# Mutating an antibody Fv against a DUF3144 protein

The target is a DUF3144 domain-containing protein from Gammaproteobacteria, possibly represented here by a single domain. Its binding site combines a helical surface with neighbouring loops.

Target sequence: MSDEDGLQLSPQLMQDLRDTLKKHDARCSDDVLAMQYLVAAAGMMLSSYDNAQMNKHDALHDLSGFMHHVYDYMEQEKVKRAAPPPKDAMGVWKPGK

Starting Fv: VH: QVQLQESGPGLVKPSETLSLTCTVSGFNISHASWHWVRQAPGKGLEWLGVIYVDGSTNYNTPFTSRLTISVDTSKNQFSLKLSSVTAADTAVYYCARMFLQAFIHWGQGTLVTVSS VL: EIVLTQSPDFQSVTPKEKVTITCRASQSIGTNLHWYQQKPDQSPKLLIKHASTLRSGIPSRFSGSGSGTDFTLTINSLEAEDAATYYCQQYSNNRATFGQGTKLEIK

Backbone model:
């Protein structure tokens, strides 16, 4: 997935992140714990970012909004790929056809 | 794909209120801050103000008495009202989304002429 | 208020030459400086964010550098389509400001 910011997102990136997290904490086979690690890491990185002129509170809100946007985008892509049900002569859906 | 589109009257009489709307598609307006920027013919870019997710605003100093920015989440739109306009307010008006301190999305711009 | 002063205001340039545009901030802004390209009758387009990060899809002949008060946009080998006006921008204290612009034309 490429977004408006030009990020290079790929299945390989996602796999590399999962592998790194599981190597650090084997419990990260649980996706919920893995997600907690990723969000915590982002917060720590923003807090540590050395730029006195950046309003870090505004940046935190931007990153949170971006996470919501990525989720919404991925959900819309799932809907677009959903196959319509098969039809009979009257347009009524029939199972297994 | 995130798209911003300005709309509103292209001609406004002096002393009246300039009113514009930015319609946002492909992005939930509640998840970002939203800005207005203008450009007088042949001139540079001038930032007007911002509205944040909590509804608070910040306006560029020359406009604090005349400018109102508001949001309508049900329509996924935000708007600008600039009161008591003069010919100096003739410009192309842009809406824009800021992300991490930079304007990453811009509308196509709409020319507003202030003339009798 | 933070004032951004660009130099030069205008430059006429031969294709394939290296072009340097500067932006000077009235006080330190760290690396919070962004560059835009604007062609006639078009909206601005973000080229470089945070002084040096090239936006995806922007040709690699564009680069940015600097921190503090002095920033540079470089076009290593000018192409005809690079004729445009270039702006720097910063955002601090919940206020954005733009430089006055640098117009590039092709000889």
């Amino acid at each position: 997935m490429s977004d408006e910011d030009g990020l290079q997102l790929s299945p390989q990136l996602m796999q590399d992140l999962r592998d790194t997290l599981k190597k650090h904490d084997a419990r990260c086979s649980d996706d919920v714990l893995a997600m907690q690690y990723l969000v915590a890491a982002a917060g720590m990185m923003l807090s540590s970012y050395d730029n006195a002129q950046m309003n870090k509170h505004d940046a935190l809100h931007d990153l949170s909004g971006f996470m919501h946007h990525v989720y919404d985008y991925m959900e819309q892509e799932k809907v677009k790929r959903a196959a319509p049900p098969p039809k009979d002569a009257m347009g009524v859906w029939k199972p297994g056809k | 794909q995130v798209q911003l589109q300005e709309s509103g009257p292209g001609l406004v009489k002096p002393s009246e209120t300039l009113s514009l709307t930015c319609t946002v598609s492909g992005f939930n307006i509640s998840h970002a801050s939203w800005h207005w920027v203008r450009q007088a013919p042949g001139k540079g870019l001038e930032w007007l103000g911002v509205i944040y997710v909590d509804g608070s605003t910040n306006y560029n100093t020359p406009f604090t008495s005349r400018l109102t920015i508001s949001v309508d989440t049900s329509k996924n739109q935000f708007s600008l009202k600039l009161s008591s306009v003069t010919a100096a307010d003739t410009a192309v008006y842009y809406c824009a989304r800021m992300f991490l301190q930079a304007f990453i999305h811009w509308g196509q711009g709409t020319l507003v002429t202030v003339s009798s | 208020e933070i004032v951004l002063t660009q130099s030069p205001d205008f430059q006429s340039v031969t294709p394939k030459e290296k072009v340097t545009i500067t932006c000077r901030a009235s006080q330190s802004i760290g690396t919070n400086l962004h560059w835009y390209q604007q062609k006639p009758d078009q909206s601005p387009k973000l080229l470089i964010k945070h002084a040096s990060t090239l936006r995806s899809g922007i040709p690699s002949r564009f680069s940015g550098s600097g921190s503090g008060t002095d920033f540079t946009l470089t076009i290593n080998s000018l192409e005809a389509e690079d004729a445009a006006t270039y702006y720097c921008q910063q955002y601090s204290n919940n206020r954005a400001t733009f430089g006055q612009g640098t117009k590039l034309e092709i000889k």

Numbering is sequential along each chain and follows no antibody scheme. The target's helical surface mixes nonpolar Leu46, Ala59, Leu63 and Phe66 with aspartates and histidines. One loop supplies acidic Glu4 and Asp5, while another carries Met54 among mostly polar residues. All structures and effects described here are predictions, and none rests on a binding measurement. Each mutant is made from and compared with the reference, the best design so far, which is initially the starting Fv.

1. Heavy-chain His105 to Tyr, with light-chain Lys49 to Arg, reduces predicted binding. In the reference, the histidine rests against target Glu4 and the lysine grazes target Asp5. The larger replacements may fit this acidic loop poorly, but the mutant cannot be placed reliably on the target.

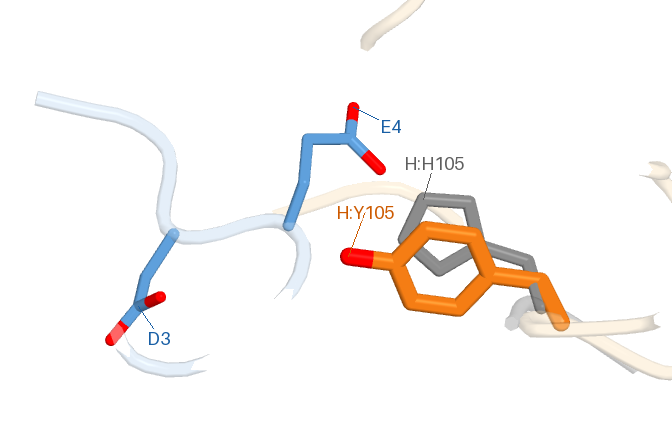
Heavy-chain His105 to Tyr beside target Asp3 and Glu4, with the old side chain gray, the new one orange and target residues blue. These views use one predicted model apiece and draw its polar contacts as dashes; the discussion ignores those that don't recur across predictions.

2. With heavy-chain Phe27 to Gly and light-chain Thr31 to Asp, computed binding goes down sharply. The phenylalanine lies against target His69, and the threonine hydrogen-bonds to target Asn51. No dependable complex emerges, though removing a ring and adding negative charge near an aspartate-rich site are both plausible costs.

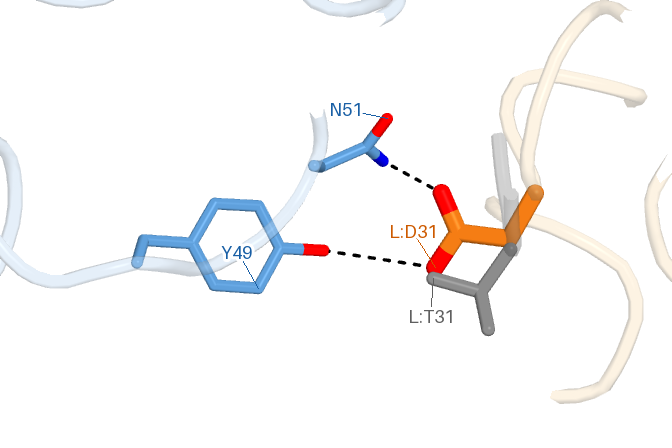
Light-chain Thr31 to Asp, with target Tyr49 and Asn51.

3. Heavy-chain His31 to Tyr and Gln101 to Gly leave predicted binding essentially unchanged. Tyrosine keeps the histidine's contacts with target Gly65 and His68, reaches His69 and hydrogen-bonds to Asp72. Glycine gives up the contact with target Met54, while light-chain Tyr91 gains a hydrogen bond to target Asp58. Gains and losses may cancel, and the reference stays.

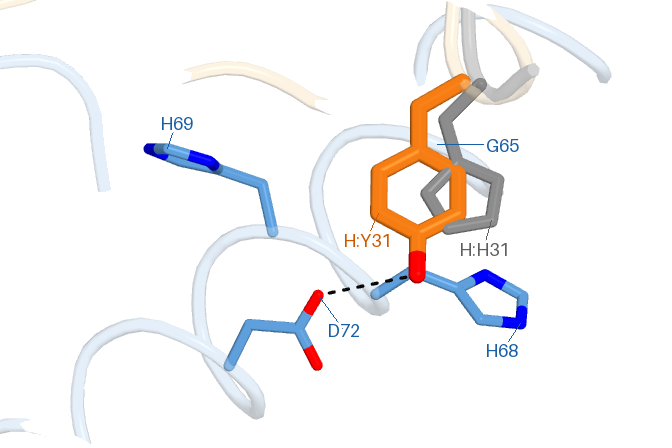
Heavy-chain His31 to Tyr, with target Gly65, His68, His69 and Asp72.

4. Heavy-chain His31 to Tyr, now paired with heavy-chain Leu100 to Phe, is predicted to boost binding. Tyrosine again hydrogen-bonds to target Asp72. Phenylalanine retains the leucine's contacts with target Ala59 and Leu63 and its backbone hydrogen bond to Asp62, and adds packing against Met54 and Asp62. The ring may fill this largely nonpolar patch better, although neither mutation is tested alone. Elsewhere, light-chain Asn32 replaces light-chain Thr31 in bonding to target Asn51, and heavy-chain Phe99 loses contact with target Phe66. This mutant becomes the reference.

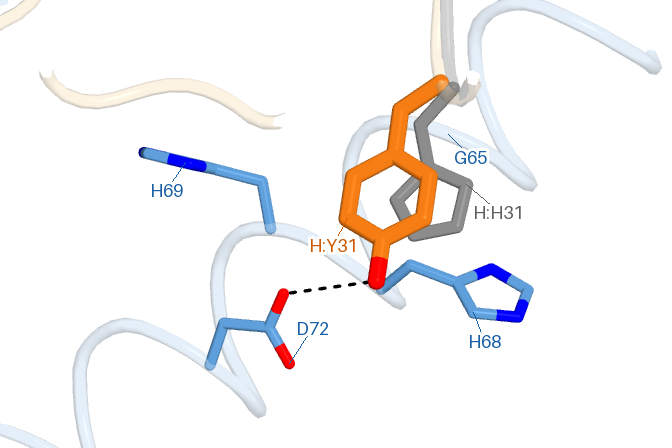
Heavy-chain His31 to Tyr near target Gly65, His68, His69 and Asp72.

5. Heavy-chain Tyr31 to Arg and Phe99 to Leu greatly reduce predicted binding. The tyrosine spans the target helix from Gly65 to Asp72, and the phenylalanine sits against target Asp62. Flat rings may suit this surface better than their replacements, but the mutant's placement is too uncertain to tell.

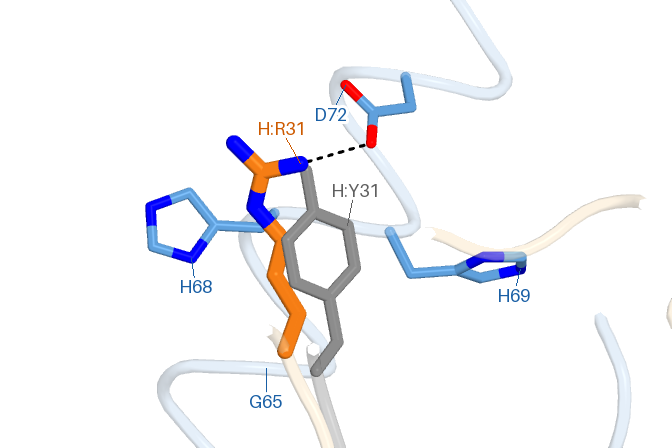
Heavy-chain Tyr31 to Arg, with target Gly65, His68, His69 and Asp72.

6. After heavy-chain Phe100 to Val and light-chain Ser28 to Asp, computed binding goes down. Valine keeps the backbone hydrogen bond but loses the ring's packing with target Met54, Ala59, Asp62 and Leu63, suggesting that it is too short. Light-chain hydrogen bonds to target Asn51 and Glu4 also disappear. A backbone hydrogen bond between the new aspartate and target Gln53, and renewed contact between heavy-chain Phe99 and target Phe66, apparently do not compensate.

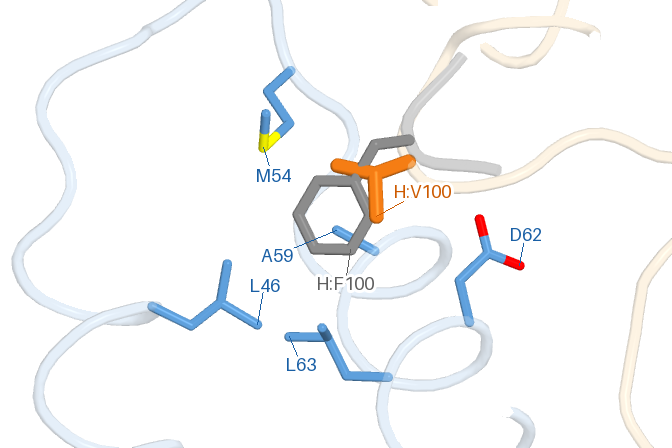
Heavy-chain Phe100 to Val among target Leu46, Met54, Ala59, Asp62 and Leu63.

7. Heavy-chain Phe100 to Tyr and Gln101 to Arg are predicted to diminish binding severely. Both original residues contact target Met54. Burying a hydroxyl or a long charged side chain there could be costly, though no trustworthy structure of the mutant confirms this.

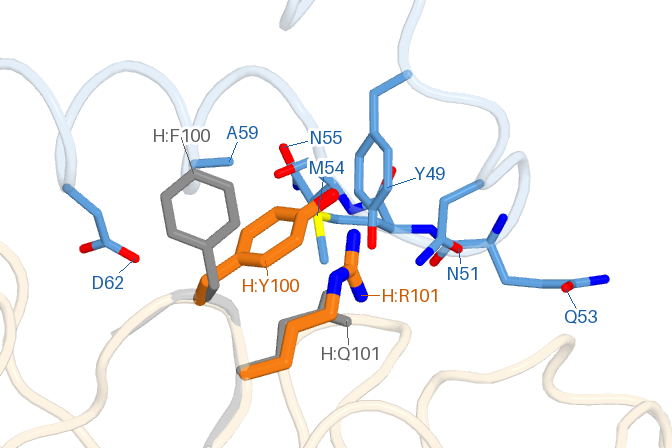
Heavy-chain Phe100 to Tyr and Gln101 to Arg, laid onto the reference pose, with target Met54, Ala59, Asp62 and nearby loop residues.

8. Combining heavy-chain Phe99 to Gly with light-chain Arg55 to Gly sends computed binding far down. The mutations remove a ring that meets target Asp62 and a side chain that hydrogen-bonds to the backbone of target Glu4. Glycines may also loosen the binding loops; the new contacts cannot be assigned.

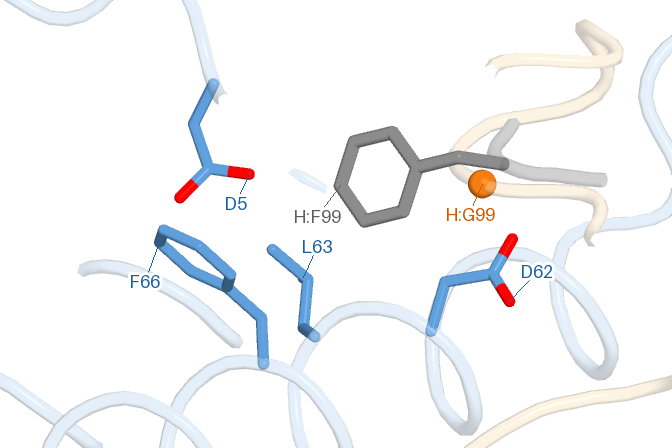
Heavy-chain Phe99 to Gly, with target Asp5, Asp62, Leu63 and Phe66.

9. With heavy-chain Ile104 to Val and light-chain Ile29 to Val, predicted binding is about the same. Before and after, these positions only brush target Glu4 and Gln53, respectively, so trimming them probably matters little. Neither mutation is kept.

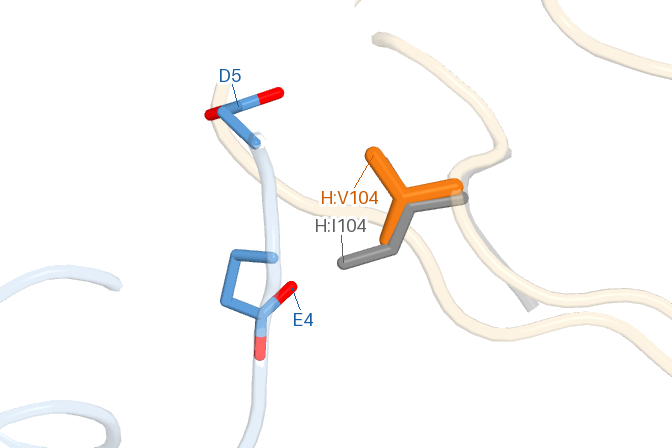
Heavy-chain Ile104 to Val beside target Glu4 and Asp5.

10. Heavy-chain Phe27 to Trp and light-chain Gly30 to His improve predicted binding. The broader tryptophan ring keeps target His69 and also reaches Glu4 and Phe66. Where glycine only skims target Gln53, histidine lies against Asn51 and Gln53 and hydrogen-bonds to the Asp50 backbone. Light-chain Asn94 gains a hydrogen bond to target Asp58. Together these gains seem to outweigh heavy-chain Tyr31 losing target His69 and Asp72, and both mutations enter the reference.

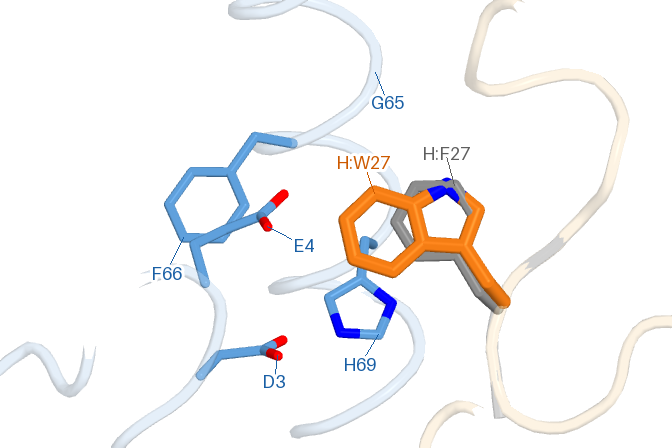
Heavy-chain Phe27 to Trp, with target Glu4, Phe66 and His69.

11. When heavy-chain Trp27 to Phe accompanies heavy-chain Gln101 to Ser, computed binding goes down. The smaller ring retains only target His69, and serine loses target Met54. Heavy-chain Tyr31 recovers target His69 and Asp72, while light-chain Asn94 releases target Asp58. Lost packing at either mutated position could explain the decline.

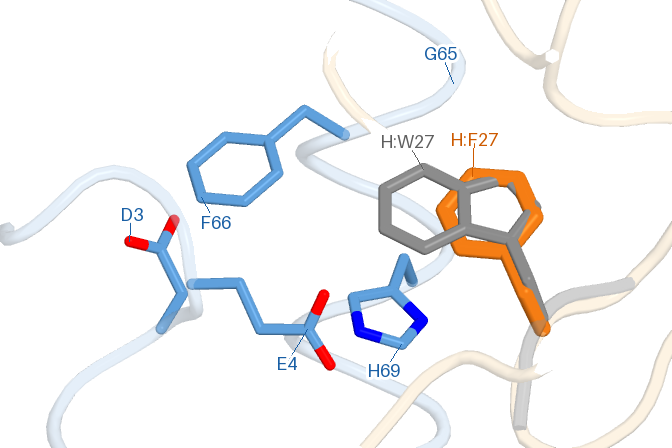
Heavy-chain Trp27 to Phe, with target Glu4, Phe66 and His69.

12. Heavy-chain Phe99 to Lys and light-chain Lys49 to His strongly reduce predicted binding. In the reference, the ring contacts target Asp62 and the framework lysine forms a salt bridge with target Asp5. Histidine, shorter and mostly neutral, is unlikely to preserve that bridge, although the mutant's binding geometry is unresolved.

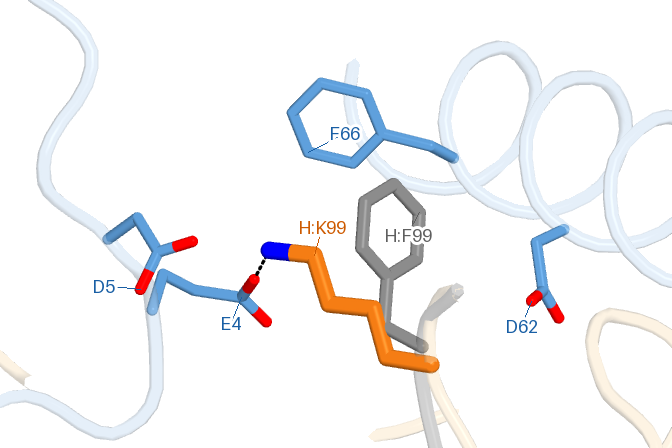
Heavy-chain Phe99 to Lys, with target Glu4, Asp5, Asp62 and Phe66.

13. With heavy-chain Val53 to Gln and Gln101 to Thr, computed binding goes up. The new glutamine, like the valine, only grazes target His61, and now also Asp62. Threonine maintains the contact with target Met54, while light-chain Asn94 loses its hydrogen bonds to target Asn55 and Asp58. These contacts do not explain the gain. The mutant becomes the reference.

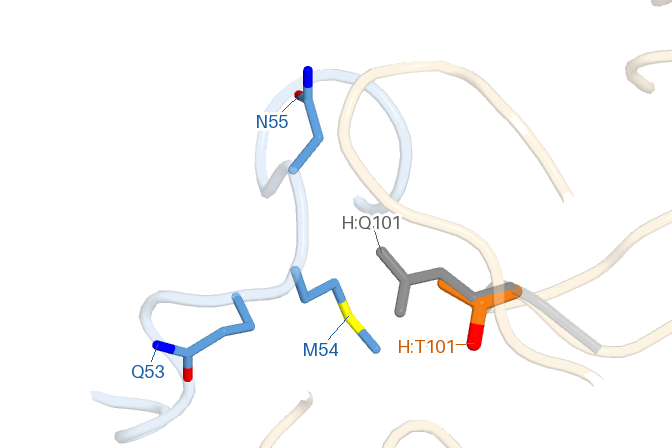
Heavy-chain Gln101 to Thr, with target Gln53, Met54 and Asn55.

14. Light-chain His30 to Leu and Lys49 to Arg are predicted to diminish binding greatly. Leucine touches target Asn51, Ala52 and Gln53 but cannot supply the histidine's hydrogen bonds to Asn51 and the Asp50 backbone. Arginine, despite its charge, loses the salt bridge with target Asp5. These polar losses probably outweigh a restored backbone hydrogen bond between light-chain Ser28 and target Gln53.

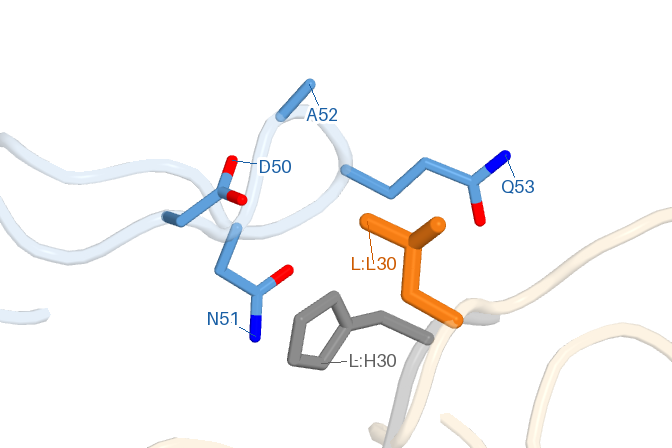
Light-chain His30 to Leu, with target Asp50, Asn51, Ala52 and Gln53.

15. Heavy-chain Asn58 to Ser and light-chain Ile29 to Val leave computed binding roughly level. The first position has no lasting target contact in either form, and the second stays at the fringe of target Gln53. Heavy-chain His105 gains a hydrogen bond to target Glu4 without evident benefit, and the reference stands.

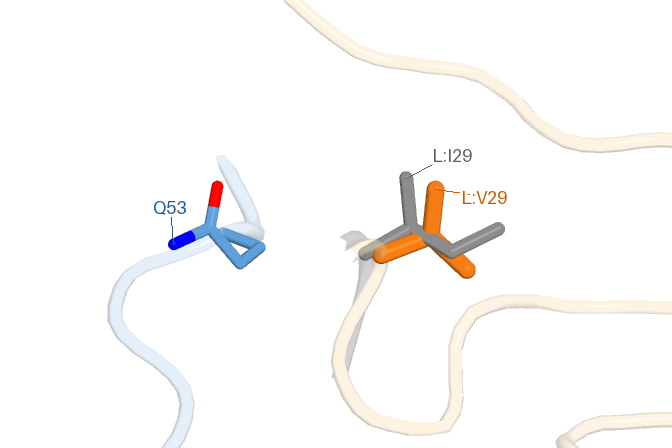
Light-chain Ile29 to Val beside target Gln53.

The best design is mutant 13. It carries heavy-chain Phe27 to Trp, His31 to Tyr, Val53 to Gln, Leu100 to Phe and Gln101 to Thr, plus light-chain Gly30 to His. Its predicted binding is greatly improved over the start, and its interface is modelled with moderate confidence.

Final Fv: VH: QVQLQESGPGLVKPSETLSLTCTVSGWNISYASWHWVRQAPGKGLEWLGVIYQDGSTNYNTPFTSRLTISVDTSKNQFSLKLSSVTAADTAVYYCARMFFTAFIHWGQGTLVTVSS VL: EIVLTQSPDFQSVTPKEKVTITCRASQSIHTNLHWYQQKPDQSPKLLIKHASTLRSGIPSRFSGSGSGTDFTLTINSLEAEDAATYYCQQYSNNRATFGQGTKLEIK

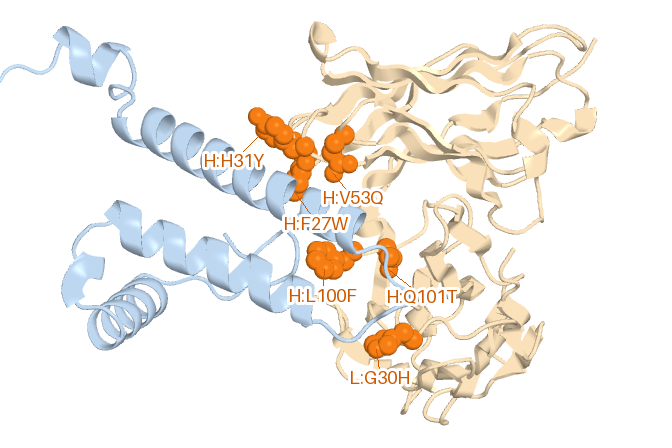
The final complex, with the target pale blue, the binder pale orange and side chains that differ from the start as orange spheres.

Because the mutations come in pairs, the preferences of single positions remain inferences. Against the target's helical surface, the predictions favor heavy-chain aromatics: Trp27 on target Phe66 and His69, Tyr31 on target Gly65 and His68, and Phe99 on target Asp62 and Phe66. Heavy-chain Phe100 fills the patch of target Leu46, Met54, Ala59 and Leu63 while its backbone bonds to Asp62, and heavy-chain Thr101 keeps contact with target Met54. At the target's loops, polar partners are favored: light-chain His30 and Asn32 for hydrogen bonds around target Asn51, light-chain Lys49 for target Asp5, and heavy-chain His105 beside target Glu4. The predictions argue against shrinking or removing the aromatic rings, adding a ring hydroxyl and a bulky charge together near target Met54, or giving up those polar contacts, even through a swap as conservative as lysine to arginine.